Fitting an antibody to a charged patch on an FHA domain

A surface that mixes charged side chains with exposed hydrophobic ones poses a double problem: a binder must cover the greasy parts while giving partners to the charges it takes out of water. Such a site lies across the strands and loops of an FHA domain-containing protein from Sessilibacter corallicola, and the binder here is an antibody Fv. All structures and binding effects below are computed, not measured.

Target sequence: MTVPSVKENLSQWSLVANDSWIKGQRFQLAKGAQTIGRSTDATLTFPSKHLSRLHAEITVSEDFLFVTDLKSANGTFVNGKLINSAKIKPGDHIRFDQFSFVVEGPQNHA

Starting Fv: VH: QVQLQQSRAELARPGASVKMSCKASGYTFTEYTMQWVKQRPGQALEWIGYIIPFSGRTKNNQKFKDKATLTADKSSSTAYMQLSSLTSDDSAVYYCAREGAIDQYWGQGTTLTVSS VL: DIVLTQSPAILSVTPGDSVSLSCRASQSVGNSRHWYQQRSHESPRLLITYISYLASGIPSRFSGNGSGTDFTLNINSVETEDFGMYFCQQDSDDGSTFGGGTKLEIK

The predicted pose of the binder on its target:
């Protein structure tokens, strides 16, 4: 039995970067809703002029992530497909502008 | 079939507030962003803001920051917009629209008339 | 504030003509640029999203393109059901704005 050690209410979900300069870096998601963007006000901040200040919202749910594009200038893509919102399962690929991630979650088995 | 049914026309006096509704059916309400748009007679569309029912996040056009309040009731699959401190400039048709990358759905509009 | 300027304001055509409607942004914008149709007494309808993606259910005679601050809606062989208002839209960090509209009318 694993007891989560949390200071910041962290979840079992992570984004694992799939692009070159941060490739392999793991970004653990907090429980509830958090944002990705260029602004330091975003929960996950990446300094890129093509990334919107608040680009997308990611909400952790029981069995999935819920991602919503926040009217970004360059779009949010799930498994290569442009989306406004989507349910995300472990192993899915999410791209915010040019930043690509593979999703890790608590259950990856069929 | 996706449907957005908006509340009936409103007549209000200057200084009052009104609360409009947009009832969603035919899809899972919490899974899609809801936008609100204003259109004065014979004029262009004007973006008011959005709400994400799943998280409760809202964003308003700066012009409407103190004018419009967006809320959602998950249990009734209904989005709401409250307009406050009404003036004649608020007389317009107001639309709700469910977002989608290539699939958008629009309500029929609610007409607000503000007159003394 | 990003202003979208549509031209022409009115476009008078005969069914079967091919036309282009223009939208220009007042400053640099991203790819979140869209086109809407609004027929008389109807709600708006999305035609084109992200410059060139056709919305669900929209006939292929509609297409879009754009570069820099300019983007265009093309209608190949206008049909009688196409007459009405057309609006462009953009999304940016400060939210969304719409253009002033182009009226497509017969003759």
């Amino acid at each position: 039995m694993t007891v989560p050690s949390v200071k910041e209410n962290l979840s079992q979900w992570s984004l694992v970067a799939n692009d070159s300069w941060i490739k392999g870096q793991r970004f653990q998601l907090a429980k509830g809703a958090q944002t990705i963007g260029r602004s330091t006000d975003a929960t996950l901040t990446f300094p890129s002029k093509h990334l919107s200040r608040l680009h997308a919202e990611i909400t952790v749910s029981e069995d999935f992530l819920f991602v919503t594009d926040l009217k970004s200038a360059n779009g949010t893509f799930v498994n290569g497909k442009l989306i406004n919102s989507a349910k995300i399962k472990p192993g899915d690929h999410i791209r915010f502008d040019q930043f690509s991630f593979v999703v890790e979650g608590p259950q990856n088995h069929a | 079939q996706v449907q957005l049914q908006q509340s009936r026309a409103e007549l209000a006096r200057p200084g009052a507030s009104v609360k409009m509704s947009c009832k969603a059916s035919g899809y899972t309400f919490t899974e899609y962003t809801m936008q609100w748009v204003k259109q004065r007679p014979g004029q262009a569309l004007e973006w008011i803001g959005y709400i994400i029912p799943f998280s409760g996040r809202t964003k308003n056009n700066q012009k409407f920051k103190d004018k419009a309040t967006l809320t959602a009731d998950k249990s009734s699959s209904t989005a709401y917009m409250q307009l406050s401190s009404l003036t004649s400039d608020d007389s317009a048709v107001y639309y709700c629209a469910r977002e989608g990358a290539i699939d958008q759905y629009w309500g029929q509009g609610t007409t607000l008339t503000v007159s003394s | 504030d990003i202003v979208l300027t549509q031209s022409p304001a009115i476009l008078s055509v005969t069914p079967g003509d091919s036309v282009s409607l223009s939208c220009r942004a007042s400053q640099s914008v991203g790819n979140s640029r869209h086109w809407y149709q609004q027929r008389s007494h109807e709600s708006p309808r999305l035609l084109i999203t992200y410059i060139s993606y056709l919305a669900s259910g929209i006939p292929s005679r509609f297409s879009g393109n754009g570069s820099g601050t300019d983007f265009t809606l093309n209608i190949n062989s206008v049909e009688t059901e196409d007459f009405g208002m057309y609006f462009c839209q953009q999304d940016s960090d400060d939210g969304s704005t719409f253009g002033g509209g182009t009226k497509l009318e017969i003759k």

Numbering runs sequentially along each chain rather than by an antibody scheme, and binder residues are marked heavy or light. In the starting model, heavy Q35, W47, Y50 and E99 and light D91 surround target K71. CDR-H2 lies against the strands bearing target E57 and F66, while CDR-L1 meets the loop at target A73. Each design is compared with its parent sequence, the best so far.

What does heavy S55->R do in CDR-H2?

Prediction: Binding is greatly reduced. The serine hydrogen bonds to target E57, and although arginine could in principle pair with that carboxylate, the variant has no reliable bound structure. The long side chain may simply lack room.

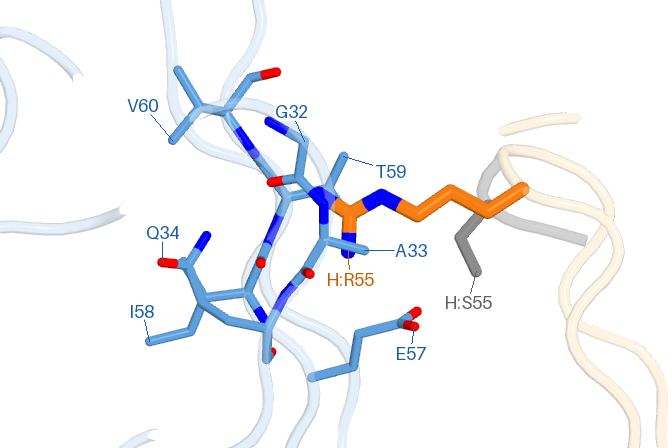
Heavy S55->R is overlaid on the parent pose near target A33, E57 and T59, with the old side chain gray, the new one orange and target residues blue. The close-ups each come from a single predicted structure, whose polar contacts are dashed; the text follows the consensus of the predictions, so the two can differ.

How does a design with light Y50->D and light D91->Y fare?

Prediction: It ranks far lower. Light Y50 in CDR-L2 rests against target N74, G75 and L82 and hydrogen bonds to the backbone of target S72, while light D91 in CDR-L3 forms a salt bridge with target K71. The new contacts are uncertain. The exchange plausibly costs both aromatic packing and a charge pair, but their shares cannot be separated.

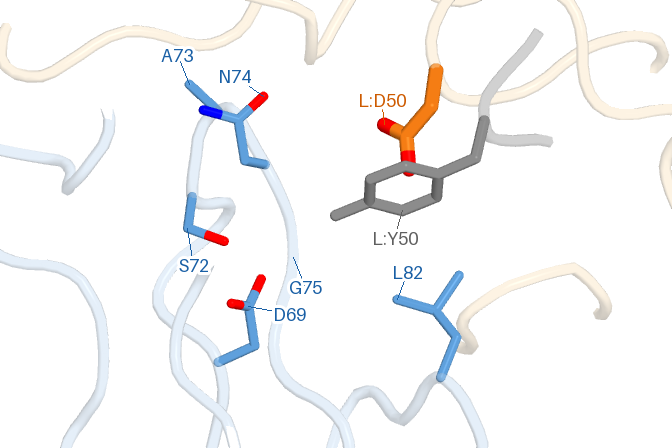
Light Y50->D is shown with target S72, N74, G75 and L82.

What follows from heavy E31->L together with heavy E99->N?

Prediction: The effect is strongly negative. Heavy E31 in CDR-H1 pairs with target K87, and heavy E99 in CDR-H3 with target K71. The variant cannot be placed with confidence, perhaps because neutral replacements cannot sustain either salt bridge. Either mutation, or both, could be responsible.

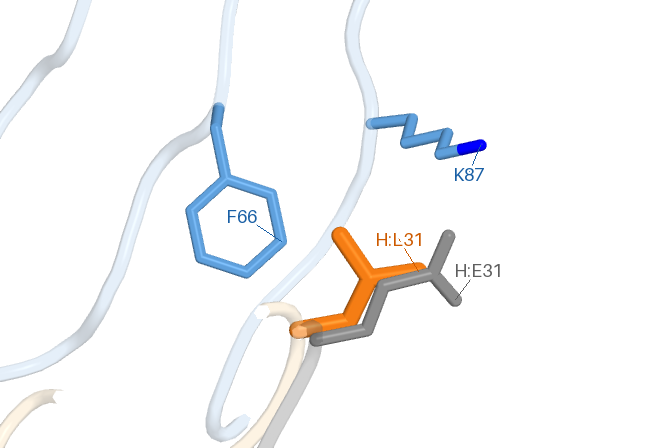
Heavy E31->L is overlaid on the parent pose beside target F66 and K87.

What happens with heavy S55->N?

Prediction: This design ranks far below the parent sequence. Asparagine can donate a hydrogen bond, as the serine does to target E57, yet no dependable complex emerges. Polarity alone seems insufficient, possibly because the amide is bulkier and holds its donor farther out.

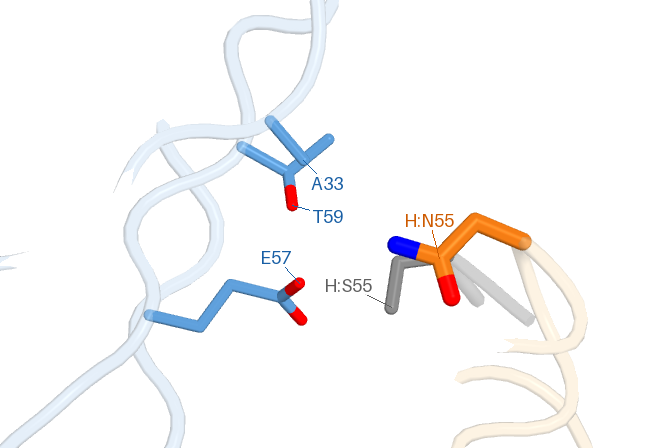
Heavy S55->N is superimposed on the parent pose near target A33, E57 and T59.

How do heavy S55->F and heavy G100->L act together?

Prediction: Binding is sharply reduced. Phenylalanine cannot make the serine's hydrogen bond to target E57, and leucine adds bulk where the CDR-H3 glycine only grazes target N84. With the bound arrangement unresolved, crowding at either position is only a possible explanation.

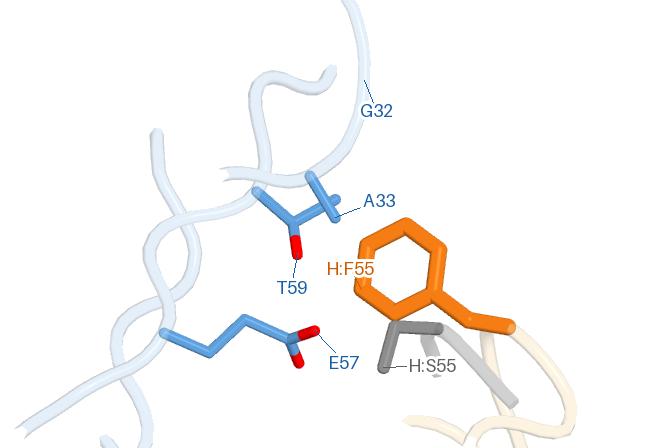
Heavy S55->F is overlaid on the parent pose by target A33, E57 and T59.

Where does a design with heavy Y32->L and light Y50->I rank?

Prediction: It ranks much lower. Heavy Y32 in CDR-H1 has only marginal contact with target S85, whereas light Y50 covers target N74, G75 and L82. The variant's position is uncertain. Branched isoleucine may substitute poorly for a flat ring, though the heavy mutation could also disturb its own loop.

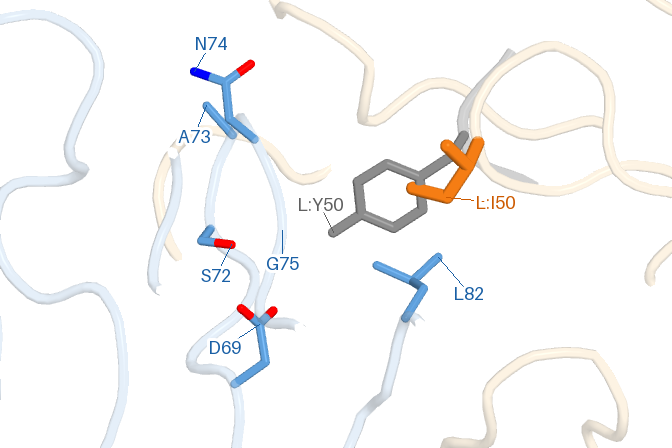
Light Y50->I is laid onto the parent pose near target N74, G75 and L82.

What is the effect of heavy I102->F in CDR-H3?

Prediction: Binding is improved. The isoleucine makes no lasting contact with the target, but phenylalanine reaches target L82, which heavy A101 and light Y50 also touch. The ring probably extends this hydrophobic cluster and shields more of the leucine from water. This design becomes the parent sequence.

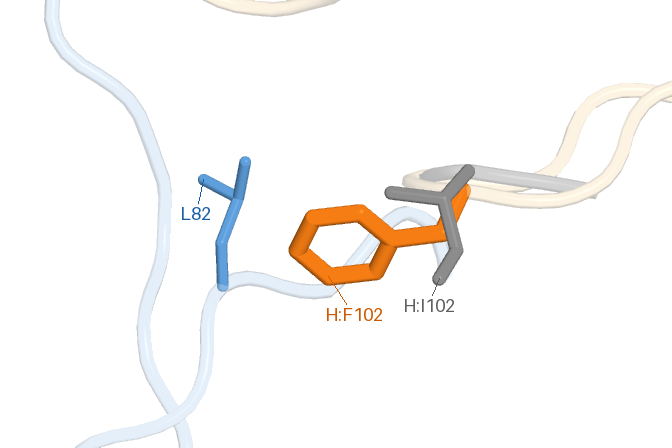
Heavy I102->F is shown beside target L82.

How does heavy T33->N in CDR-H1 compare with that parent?

Prediction: It ranks lower. Threonine only brushes target T68 and N84, while asparagine hydrogen bonds to target T68 and the backbone of target D69. These gains do not explain the result, though stripping water from an amide can cost more than its new bonds repay. The threonine stays.

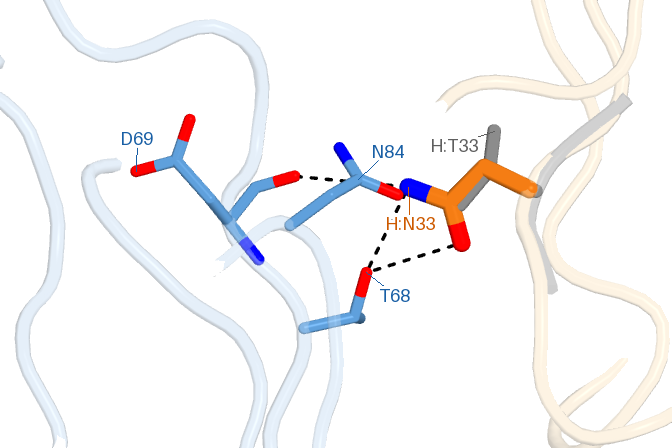
Heavy T33->N appears with target T68, D69 and N84.

What comes of heavy S55->I?

Prediction: The effect is large and negative. Isoleucine has no hydroxyl to offer target E57, and the model settles on no convincing complex. A branched hydrocarbon likely makes a poor neighbor for the carboxylate.

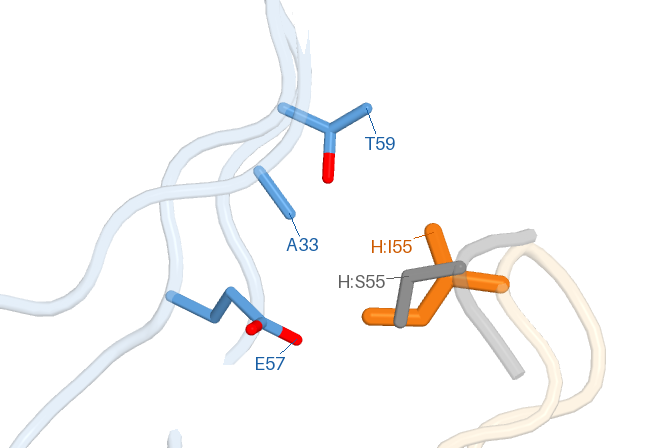
Heavy S55->I is shown with target A33, E57 and T59.

What does heavy E31->W do?

Prediction: Binding is greatly reduced. The glutamate lies against target F66 and K87, forms a salt bridge with that lysine and makes a backbone hydrogen bond to target S85. Tryptophan might seem suited to an aromatic neighbor, but it yields no trustworthy placement. This single mutation suggests that the charge or slender shape of glutamate matters here.

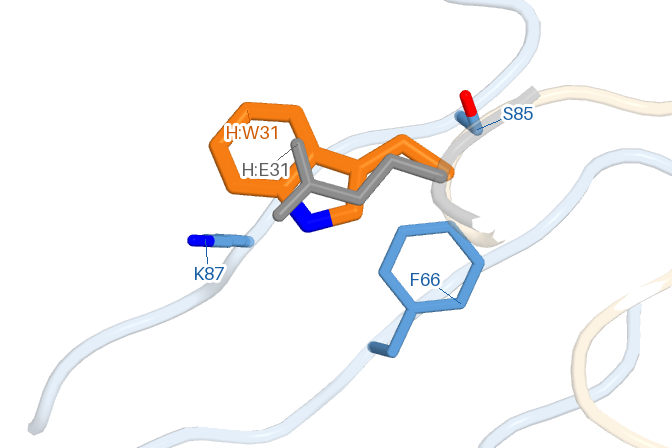
Heavy E31->W is overlaid on the parent pose near target F66, S85 and K87.

How does CDR-L3 respond to light D91->M with light D93->E?

Prediction: The design ranks far lower. Methionine still touches target K71 but gives up the salt bridge. Light E93 keeps the aspartate's contacts with target R38, S52 and R53 and adds a salt bridge to target R53. Elsewhere, heavy E99 gains packing against target K71, but heavy Q35 and W47 lose their contacts with it, and light N31 loses a backbone hydrogen bond to target N74. Disruption around the lysine probably outweighs the gains, although neither mutation is tested alone.

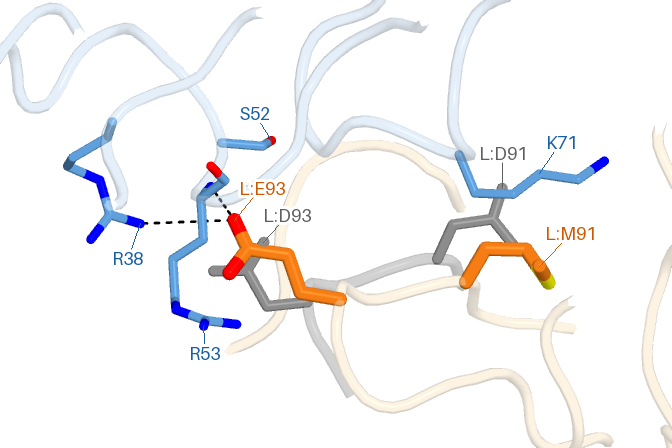
Light D91->M and light D93->E are shown with target R38, S52, R53 and K71.

What results from heavy T33->I plus heavy R57->A?

Prediction: The effect is strongly negative. Heavy T33 scarcely meets the target, but heavy R57 in CDR-H2 forms a salt bridge with target E57 and leans on target L70. The new interface is undetermined. Losing the arginine's charge and reach is a reasonable explanation, though the isoleucine may contribute.

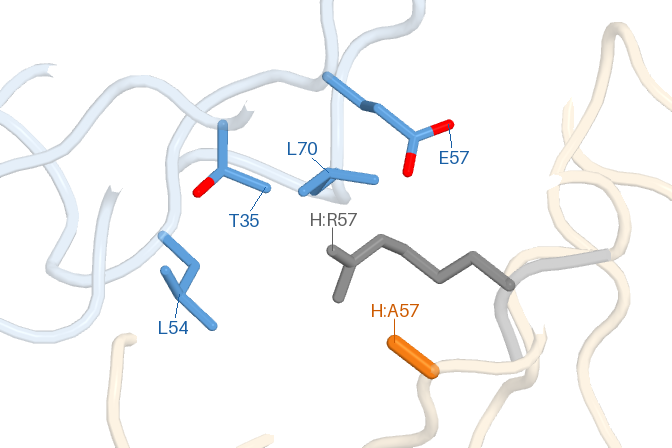
Heavy R57->A appears among target T35, L54, E57 and L70.

Where does heavy S55->G place the design?

Prediction: It ranks far lower. Glycine removes the hydroxyl that bonds to target E57, and no well-defined complex remains. Because glycine cannot crowd anything, bulk alone does not account for this position. The hydrogen bond probably matters, and extra loop flexibility may add to the cost.

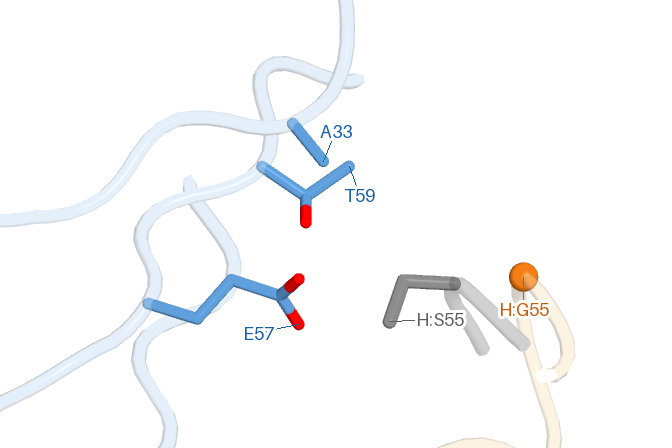
Heavy S55->G is superimposed on the parent pose near target A33, E57 and T59.

What does light N31->L do in CDR-L1?

Prediction: The effect is positive. Leucine gives up the asparagine side chain's hydrogen bond to target N74 and packs against that residue instead, while the backbone hydrogen bonds to target A73 and N74 persist. The main chain appears to do the anchoring, leaving the side chain free to vary. The mutation joins heavy F102 in the parent sequence.

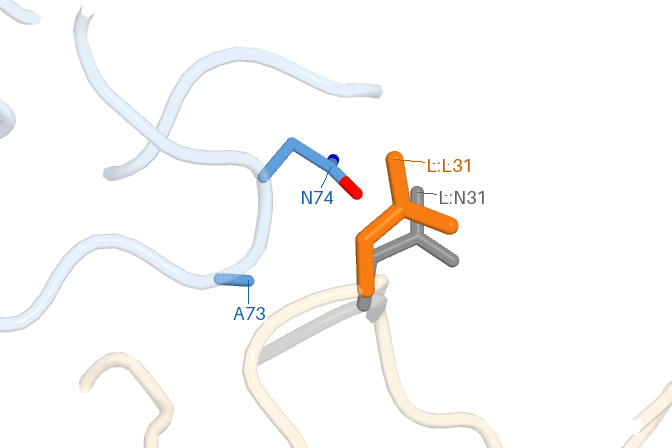
Light N31->L is shown with target A73 and N74.

How does a design with heavy Y32->H and light L31->K fare?

Prediction: It ranks higher. Histidine, like the tyrosine, only skims target S85. Lysine keeps the backbone bonds to target A73 and N74 and trades leucine's packing for a salt bridge with target D97. That charge pair is a plausible source of the gain, but the histidine's share is unknown. Both mutations are carried forward.

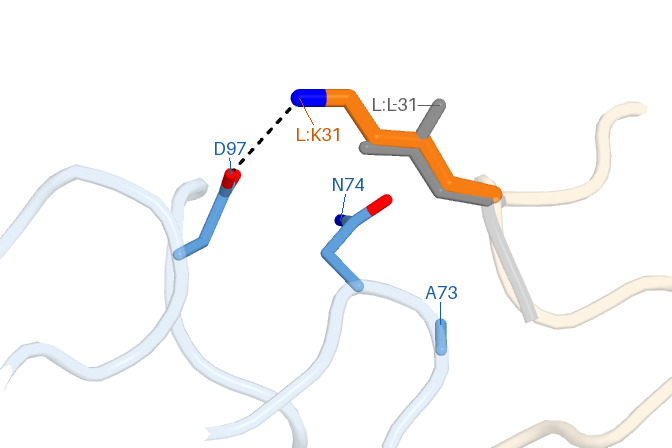
Light L31->K is shown with target A73, N74 and D97.

What happens when heavy T33->V accompanies heavy S55->Y?

Prediction: Binding is greatly reduced. Valine removes a hydroxyl near target T68 and N84, and tyrosine probably holds its own too far out to reproduce the serine's bond to target E57. No reliable structure shows which matters more, but the result agrees with the other replacements of heavy S55.

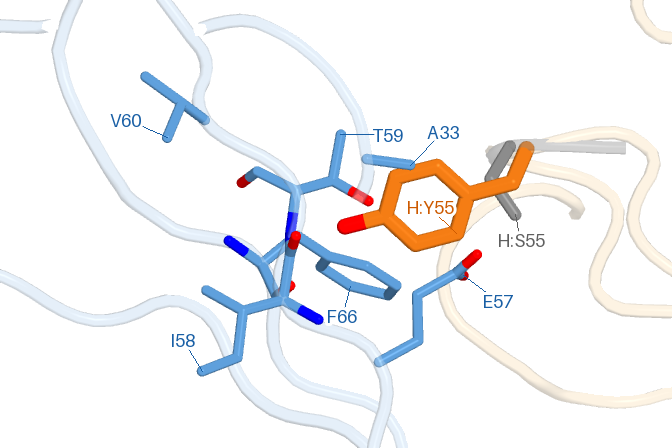
Heavy S55->Y is overlaid on the parent pose near target E57, T59 and F66.

The best design overall carries heavy Y32->H, heavy I102->F and light N31->K. It ranks far higher than the starting Fv, and its interface is predicted with confidence.

Final Fv: VH: QVQLQQSRAELARPGASVKMSCKASGYTFTEHTMQWVKQRPGQALEWIGYIIPFSGRTKNNQKFKDKATLTADKSSSTAYMQLSSLTSDDSAVYYCAREGAFDQYWGQGTTLTVSS VL: DIVLTQSPAILSVTPGDSVSLSCRASQSVGKSRHWYQQRSHESPRLLITYISYLASGIPSRFSGNGSGTDFTLNINSVETEDFGMYFCQQDSDDGSTFGGGTKLEIK

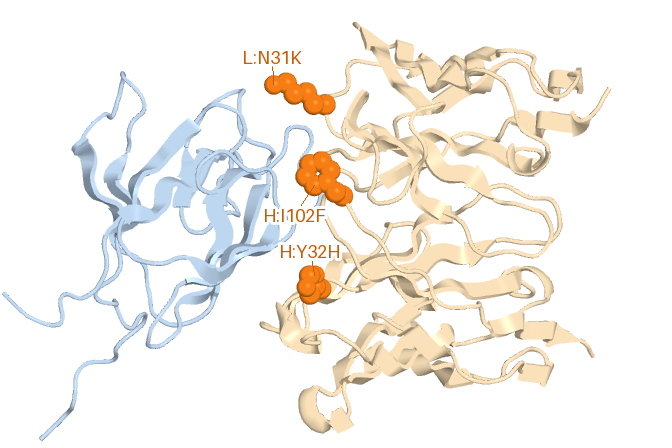
The whole final complex shows the target in pale blue, the binder in pale orange and side chains that differ from the start as orange spheres.

The predictions favor a binder that answers this target's charges. Acidic side chains at heavy 99 and light 91 meet target K71, supported by heavy Q35, W47 and Y50. Heavy E31 pairs with target K87, light D93 with target R38, and heavy R57 with target E57. Beside that last pair, heavy 55 appears to need the small hydroxyl side chain of serine.

They also favor aromatic cover for target L82, from heavy F102 and light Y50. Heavy F54, which is never varied, covers target F64 and F66. Light 31 can vary while its backbone bonds hold, with leucine packing against target N74 or lysine reaching target D97.

The computed results argue against replacing heavy S55, putting asparagine at heavy 33 or putting tryptophan at heavy 31. With less certainty, since the mutations come in pairs, they also discourage removing light Y50, heavy R57 or the acids around target K71.